Q: The target is an Arc family DNA-binding protein from Pseudomonas.

Target sequence: MRDSREQDKFVLRLPEGLRPEIANIARTNQRSMNGEIIVRIQRSVILDKLHIEQDKIIAQLLKRIESLEQQVSTKQ

Starting binder: HEELSEEEILEEIEEFKEDLAEFQRRFQEIDELFDLKAENQEEIKILLELNGPSEEALARYAESNAIAAEIQKRYAALKELIQRMLANIEAKAQ

Computed backbone of the complex, before any changes:
């Protein structure tokens, strides 16, 4: 059984240039590089789901606006 | 079934815009909580490196768990807002 102090580990291979970019971002945010990567992954898991739902709302709103505009045009 | 006046159409559009703005505000608040959690986790790391397990480190760990719980609570509430917005749009299209 996994001890919480011994956190899961794996090797992450990054494209050229990404490691120093993340290091700079982490420094700006006063976090370790590992901490910056973890928070961005956690954020992405939640916020990508919300972004998908936002896109759905925008699409349905645009359809409703188009329908309302057709309704006004037909009355004339 | 009922036809809407031009003024009623504009009012409906304004209500949608207000709902979308509220969605964006709550989205940004969740995003800010992720930043707060990351700051809290970094403080825990520093405290453990300096002093090992301590009451201060344990209090910060409890705070991190509370932030995570708040994120989940707000995520669930935002999903409910989304469902109400979608249901309202569908109902008005009938």
């Amino acid at each position: 059984m996994r001890d919480s102090r011994e956190q899961d580990k794996f090797v992450l291979r990054l494209p050229e240039g990404l490691r120093p970019e993340i290091a700079n971002i982490a420094r700006t945010n006063q976090r370790s590089m590992n901490g910056e990567i973890i928070v961005r992954i956690q954020r992405s898991v939640i916020l990508d789901k919300l972004h998908i739902e936002q896109d759905k709302i925008i699409a349905q709103l645009l359809k409703r606006i188009e329908s309302l505009e057709q309704q006004v045009s037909t009355k004339q | 079934h009922e036809e809407l006046s031009e003024e009623e159409i504009l009012e409906e559009i304004e209500e949608f815009k207000e709902d979308l703005a509220e969605f964006q505000r709550r989205f940004q608040e969740i995003d800010e909580l992720f930043d707060l959690k990351a700051e809290n986790q970094e403080e825990i790391k520093i405290l453990l490196e300096l002093n090992g397990p301590s009451e201060e480190a344990l209090a910060r760990y409890a705070e991190s768990n509370a932030i995570a719980a708040e994120i989940q609570k707000r995520y669930a509430a935002l999903k409910e807002l989304i469902q109400r917005m979608l249901a309202n749009i569908e109902a008005k299209a009938q």

A: Every structure and effect on binding here is a computed estimate, not a measurement.

Q: The first candidate carries I13E, F23L and M85Q. The starting binder has no reliable placement, so the old residues have no assignable partners. How should it rank?

A: Level with the start in predicted binding, so the start remains the working design. Glu13 lies against target Ile65, Leu23 meets Ile57, and Gln85 grazes Ile57. Glu13 also nears the target's like-charged Glu69, which may offset any gain.

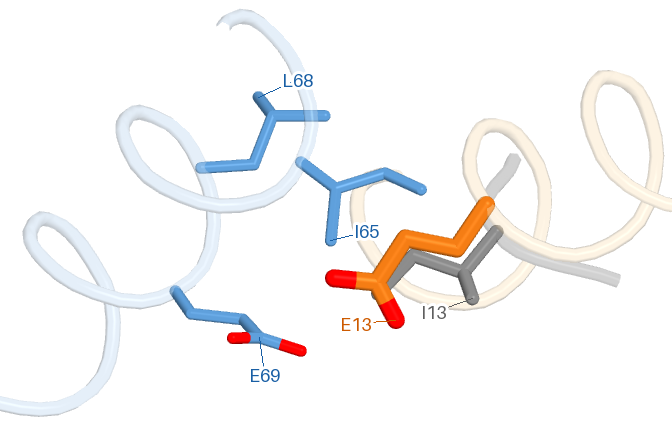
I13E beside target Ile65, Leu68 and Glu69, with the old side chain gray, the new one orange and target residues blue. These views use one predicted model apiece and draw its polar contacts as dashes; only those that persist from model to model count as bonds in the text.

Q: Is binding diminished by E3Y, Q24F and I89E, again without known contacts for the old residues?

A: Yes, predicted binding is diminished, and they are discarded. This candidate also lacks a dependable placement, so contacts cannot explain the decline.

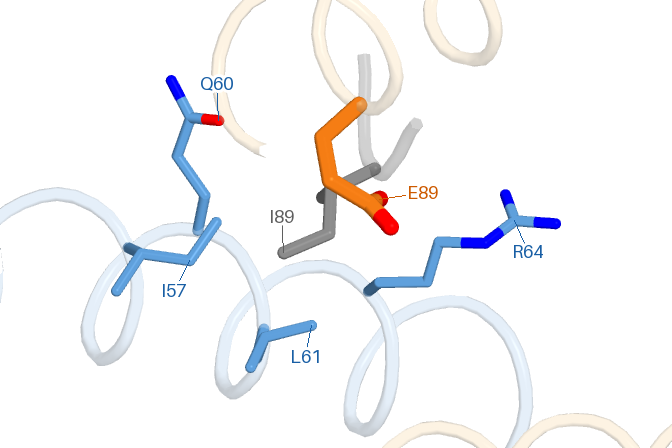
I89E with target Ile57, Gln60, Leu61 and Arg64.

Q: Do D31S, L58W and Y61K, on the same unplaced binder, gain or lose affinity?

A: They gain predicted affinity, and this becomes the working design. Ser31 hydrogen-bonds to target Arg43, while Trp58 and Lys61 find no lasting partner. A small hydroxyl may suit that spot, but the serine's contribution is not isolated.

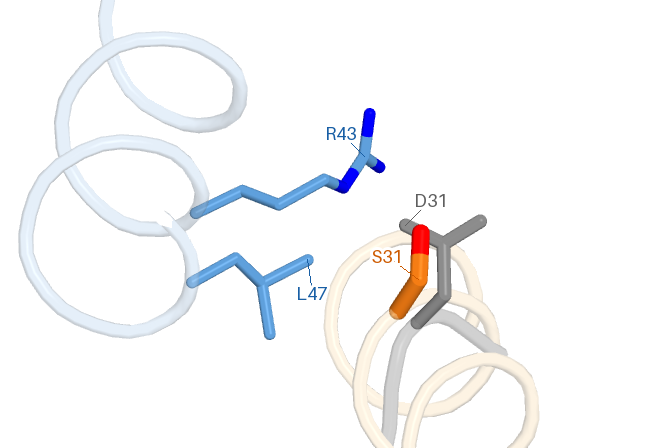
D31S with target Arg43 and Leu47.

Q: Binder Gln24 brushes target Gln54, Lys61 has no regular partner, and Ile82 rests on Glu53 and Ile57. Would Q24T, K61F and I82H make binding worse or better?

A: Much worse, by prediction, so they are rejected. The binder can no longer be placed reliably. Polar histidine may be a poor neighbour for target Ile57, though either other substitution could contribute.

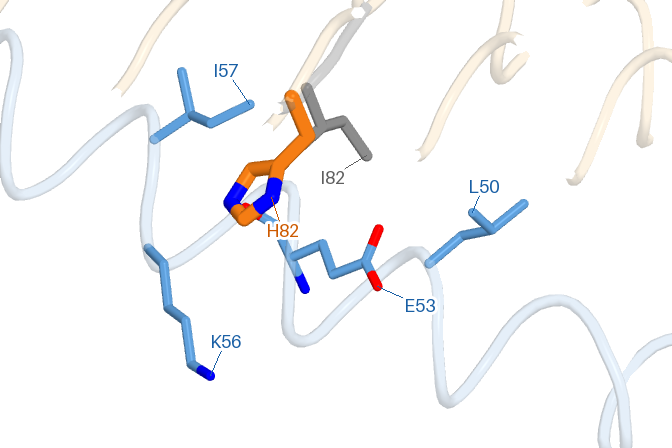
I82H with target Leu50, Glu53, Lys56 and Ile57.

Q: Binder Phe27 sits against target Leu47, Leu50 and His51. Could F27M weaken the interaction?

A: Unlikely; it should strengthen it, and it joins the working design. Met27 keeps Leu50 and His51. Elsewhere, binder Leu20 reaches target Ile58, Glu42 hydrogen-bonds to Ser32, and Glu2's backbone bonds to Gln71, while the Leu4 bond to Lys75 and Ile30 contact with Leu47 disappear. Flexible methionine probably lets the helix settle better than a rigid ring does.

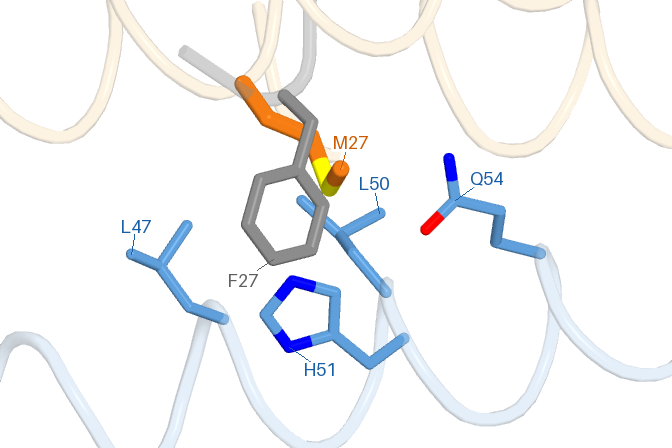
F27M with target Leu47, Leu50, His51 and Gln54.

Q: Binder Glu3 forms a salt bridge with target Lys75, Phe16 covers Leu61 and Arg64, and Ala93 skims Arg64. Would dropping a candidate with E3I, F16L and A93F mean missing a better binder?

A: No, it is predicted to bind about the same, and is left out. Ile3 only grazes target Gln71, Leu16 keeps Leu61, and Phe93 leans on Arg64. Backbone hydrogen bonds also shift or vanish. The added ring may compensate for the losses, or these contacts may matter little.

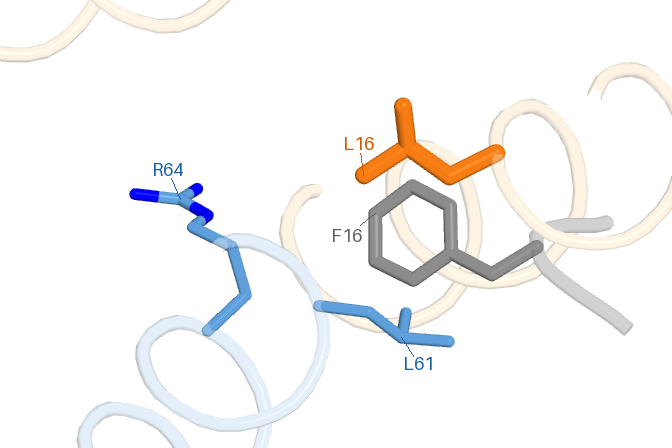
F16L with target Leu61 and Arg64.

Q: Binder Ser31 hydrogen-bonds to target Arg43, Glu42 lies along Arg31 and bonds to Ser32, and Met85 touches Ile57. Where should S31H, E42A and M85L rank?

A: Far below the working design in predicted binding, so they go no further. No trustworthy placement remains. Alanine cannot make glutamate's side-chain hydrogen bonds and histidine may crowd target Arg43, but the causes cannot be separated.

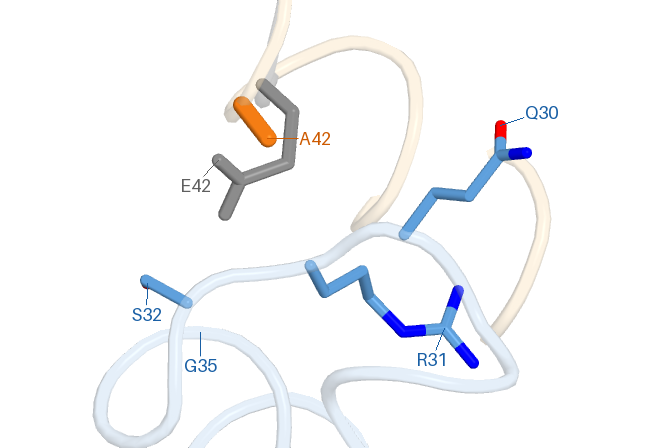
E42A overlaid on the earlier design's pose, with target Gln30, Arg31, Ser32 and Gly35.

Q: Binder Glu6 has no persistent target contact. Does E6P diminish binding?

A: No, predicted binding is about unchanged, and Glu6 stays. Pro6 lightly touches target Leu68, Gln71 and Lys75, while backbone bonds from binder Glu2, Asp35 and Lys92 lapse. Proline is probably tolerated because it sits at the start of a helix, where its missing amide hydrogen costs little.

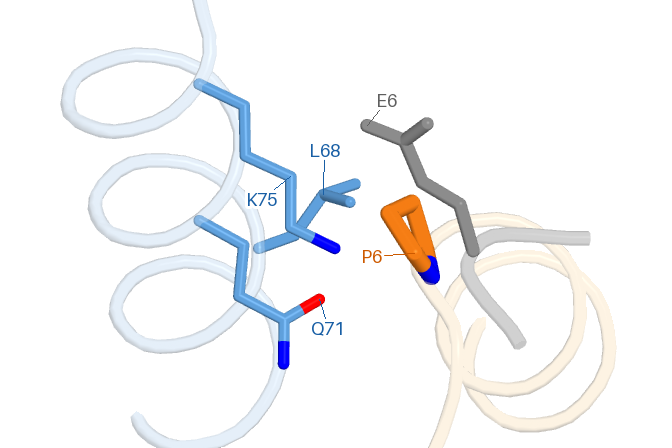
E6P with target Leu68, Gln71 and Lys75, the old binder overlaid on the new pose.

Q: Does E42P gain or lose affinity, given binder Glu42's contact with target Arg31 and its bonds to Ser32's side chain and backbone?

A: It loses a great deal of predicted affinity and is rejected. Pro42 still touches target Arg31, but the Ser32 bonds are gone, as are binder Asp35's salt bridge and backbone bond to Arg31. This target loop seems to need a hydrogen-bonding partner, and proline may also distort the helix.

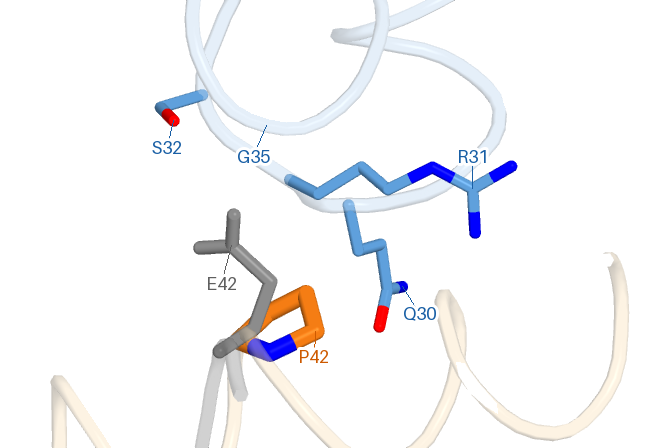
E42P with target Gln30, Arg31, Ser32 and Gly35.

Q: Binder Phe34 nestles against target Gln42, Arg43 and Ile46, Leu78 meets Leu50, and Ala93 skims Arg64. Would F34H, L78F and A93E hurt or help?

A: They are predicted to hurt badly and are not kept. The binder loses any dependable placement. Histidine may cover target Ile46 poorly, or phenylalanine may be too bulky beside Leu50; neither idea is tested alone.

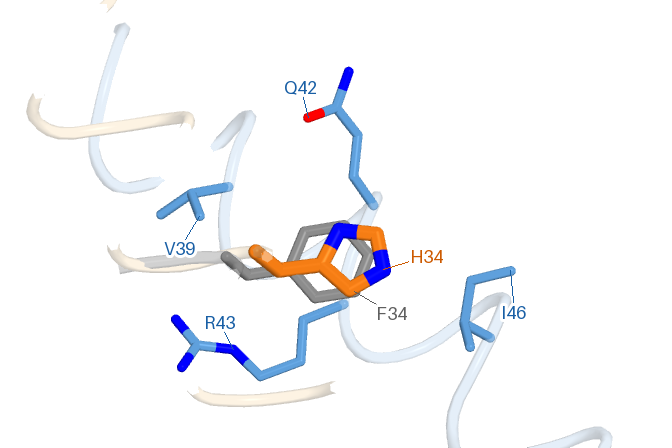
F34H overlaid on the earlier design's pose, with target Val39, Gln42, Arg43 and Ile46.

Q: Could L4W, F23I and F34H weaken the interaction? Binder Leu4 brushes target Arg64, Leu68 and Gln71, Phe23 rests on Leu50 and Gln54, and Phe34 on Gln42, Arg43 and Ile46.

A: Yes, they likely weaken it severely, and are discarded. Again the placement is uncertain. Both candidates containing F34H fare poorly, suggesting a preference for a nonpolar ring there, although each carries other changes.

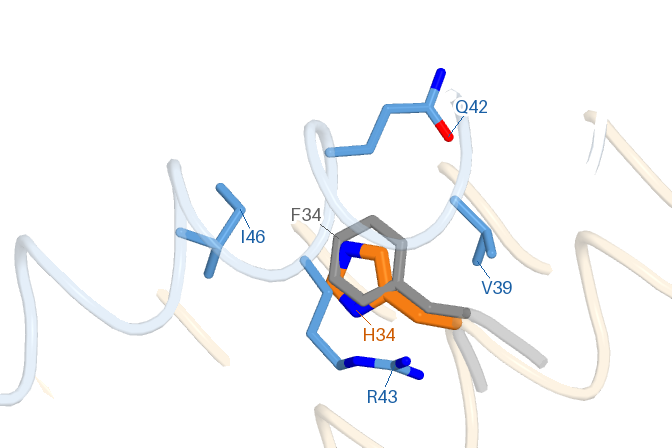
F34H with target Val39, Gln42, Arg43 and Ile46.

Q: Binder Ile82 contacts target Glu53 and Ile57, and Lys92 makes a backbone hydrogen bond with Arg64. Would skipping I82H with K92Y forfeit a better binder?

A: No, skip it; predicted binding declines. Yet His82 keeps both neighbours and adds a hydrogen bond to target Glu53, while Tyr92 keeps the bond and lies against Arg64. The contacts do not explain the loss, though burying a polar ring beside Ile57 may cost more than the new bond repays.

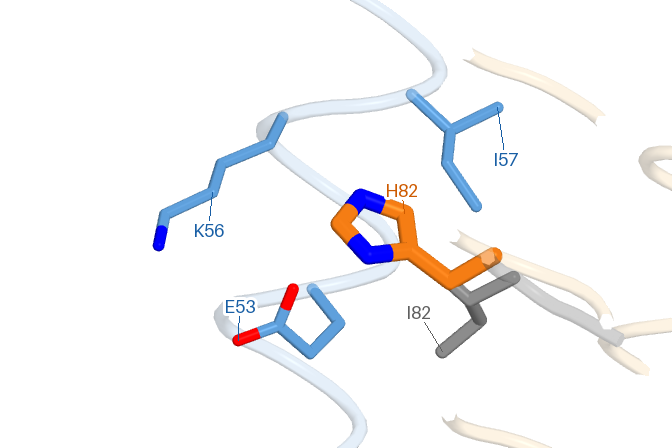
I82H with target Glu53, Lys56 and Ile57.

Q: Binder Ile9 rests on target Leu68, and Leu48 just reaches Met1. How should I9V with L48G rank?

A: About level in predicted binding, so the working design stands. Val9 still meets target Leu68, and Gly48 has no stable partner. Binder Phe16 loses Arg64, and backbone bonds from Glu2 and Asp35 lapse. Valine presumably preserves enough nonpolar contact, while Leu48 seems peripheral.

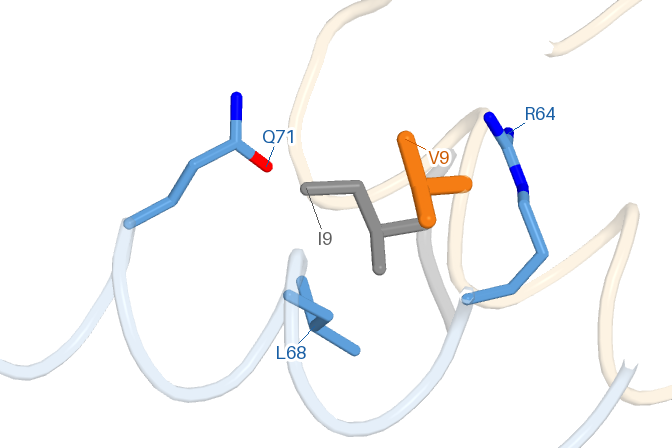
I9V with target Arg64, Leu68 and Gln71, the old binder overlaid on the new pose.

Q: Binder Ala38 tucks against target Arg31 and Val39, Glu39 grazes Arg31, and Met85 touches Ile57. Is binding diminished by A38P, E39G and M85F?

A: Yes, sharply in the prediction, so none is kept. The binder sits differently: Pro38 and Gly39 have no consistent partners, and Phe85 lands on target Val72. Adjacent proline and glycine plausibly disrupt the helix facing Arg31, though M85F may contribute.

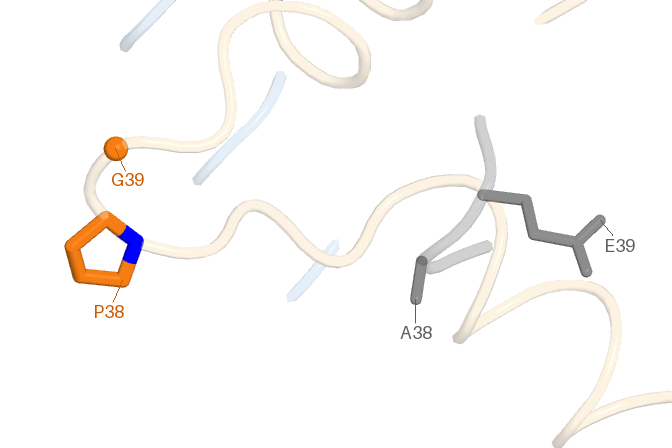
A38P and E39G, the old binder overlaid on the new pose, with no target residue close enough to draw.

Q: With binder Glu39 only grazing target Arg31 and Gln41 lacking a regular partner, do E39D and Q41N gain or lose affinity?

A: They gain predicted affinity and enter the working design. Asp39 forms a salt bridge with target Arg31, Asn41 remains unengaged, and binder Glu3 picks up Gln71. The shorter acid probably positions its charge better, though the substitutions are not tested separately.

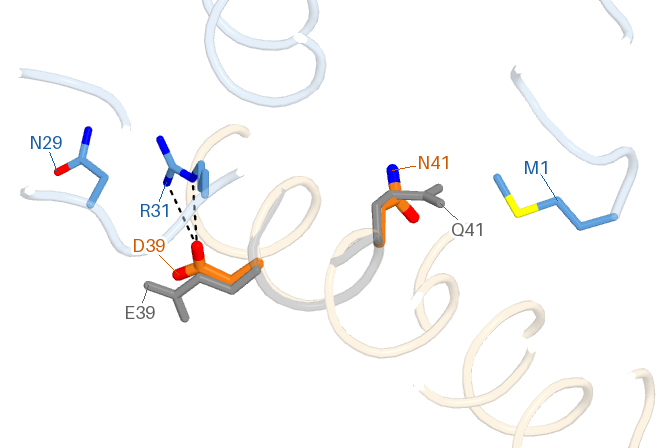
E39D and Q41N with target Met1, Asn29 and Arg31.

Q: Would A38G, at the binder alanine touching target Arg31 and Val39, make binding worse or better?

A: Much worse, as modelled, so Ala38 stays. Losing just a methyl group leaves no reliable placement. That methyl probably both fills a snug space and stabilizes the helix, which glycine does poorly.

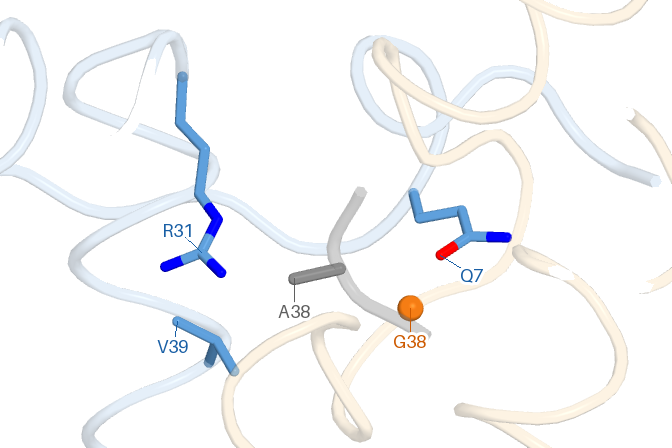
A38G overlaid on the earlier design's pose, with target Gln7, Arg31 and Val39.

Q: Binder Ile13 lies on target Ile65, and Glu42 contacts Arg31 and bonds to Ser32. Could I13V with E42L weaken the interaction?

A: Yes, it likely weakens it greatly, and the pair is rejected. Val13 merely brushes target Leu68, Leu42 only skims Gln30, and binder Glu3 loses Gln71. Like alanine and proline, leucine lacks a polar side chain for Ser32, a plausible common cause, although I13V may add to the loss.

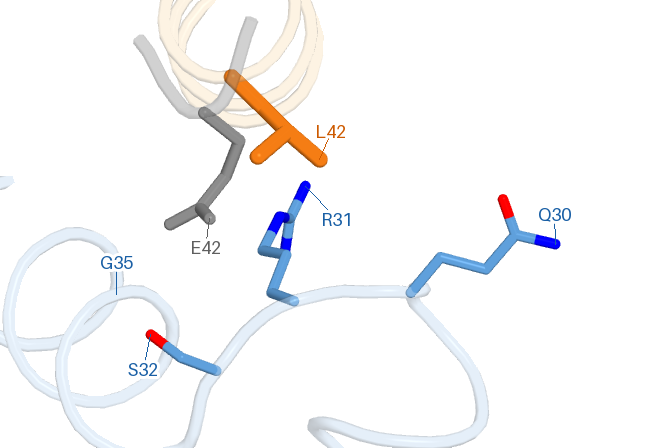
E42L with target Gln30, Arg31, Ser32 and Gly35.

Q: Binder Lys79 has no lasting partner, Ile82 contacts target Glu53 and Ile57, and Leu86 touches Ile57. Would passing over K79M, I82V and L86S mean missing a better binder?

A: Yes, keep them; predicted binding improves, making this the working design. Met79 lies against target Glu53, Val82 retains both neighbours, and Ser86 hydrogen-bonds to Gln60. Binder Ile89 gains Leu61, while Glu3 loses Gln71. Smaller side chains at 82 and 86 may let the second helix settle closer, but the credit cannot be divided.

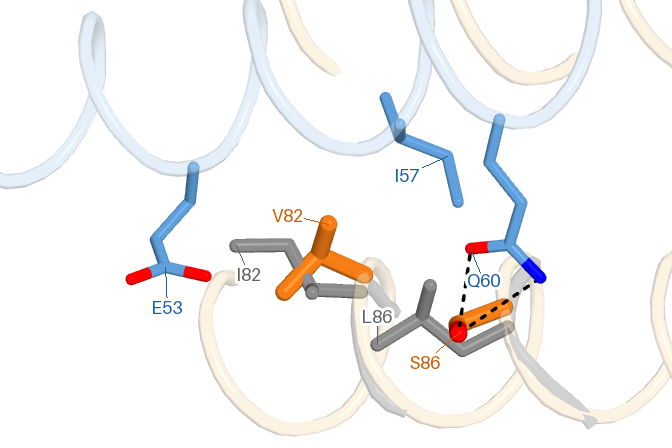
I82V and L86S with target Glu53, Ile57 and Gln60.

Q: Which design is best overall?

A: That one, which carries F27M, D31S, E39D, Q41N, L58W, Y61K, K79M, I82V and L86S. Its interface is confidently modelled, and its predicted binding is far better than the start's.

Final binder: HEELSEEEILEEIEEFKEDLAEFQRRMQEISELFDLKADNNEEIKILLELNGPSEEAWARKAESNAIAAEIQKRYAALMELVQRMSANIEAKAQ

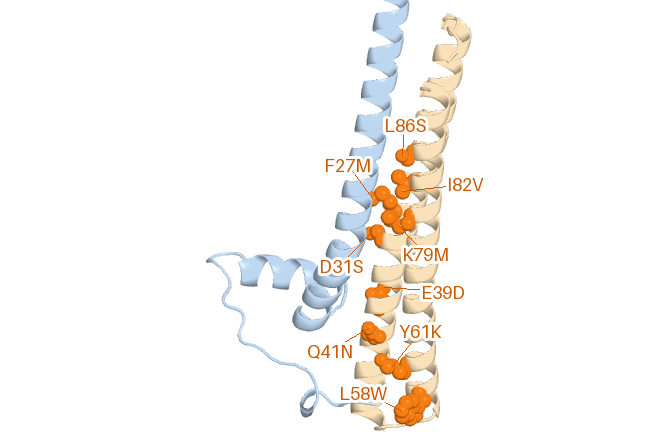
The final complex, with the target pale blue, the binder pale orange and side chains differing from the start as orange spheres.

Q: What does this target want from a binder?

A: The predictions favor nonpolar side chains along the target's long helical stretch from Ile46 to Leu68. The binder's first helix supplies Ile9, Ile13, Phe16, Leu20, Phe23, Met27 and Phe34, with methionine preferred over phenylalanine at 27. Its second helix adds Tyr75, Leu78, Met79, Val82, Met85 and Ile89.

They also favor acidic and hydrogen-bonding partners around that strip. Binder Asp35 and Asp39 pair with target Arg31, Asp35 and Ser31 engage Arg43, and Glu42 and Lys45 bond to Ser32. Farther along, binder Ser86 bonds to target Gln60 and Glu12 pairs with Arg64. The clearest single-substitution evidence supports keeping binder Ala38 and Glu42.

The predictions disfavor glycine or proline at binder position 38, side chains unable to hydrogen-bond at 42 and, less certainly, histidine at 34 or 82. The binder's N-terminal end appears more forgiving.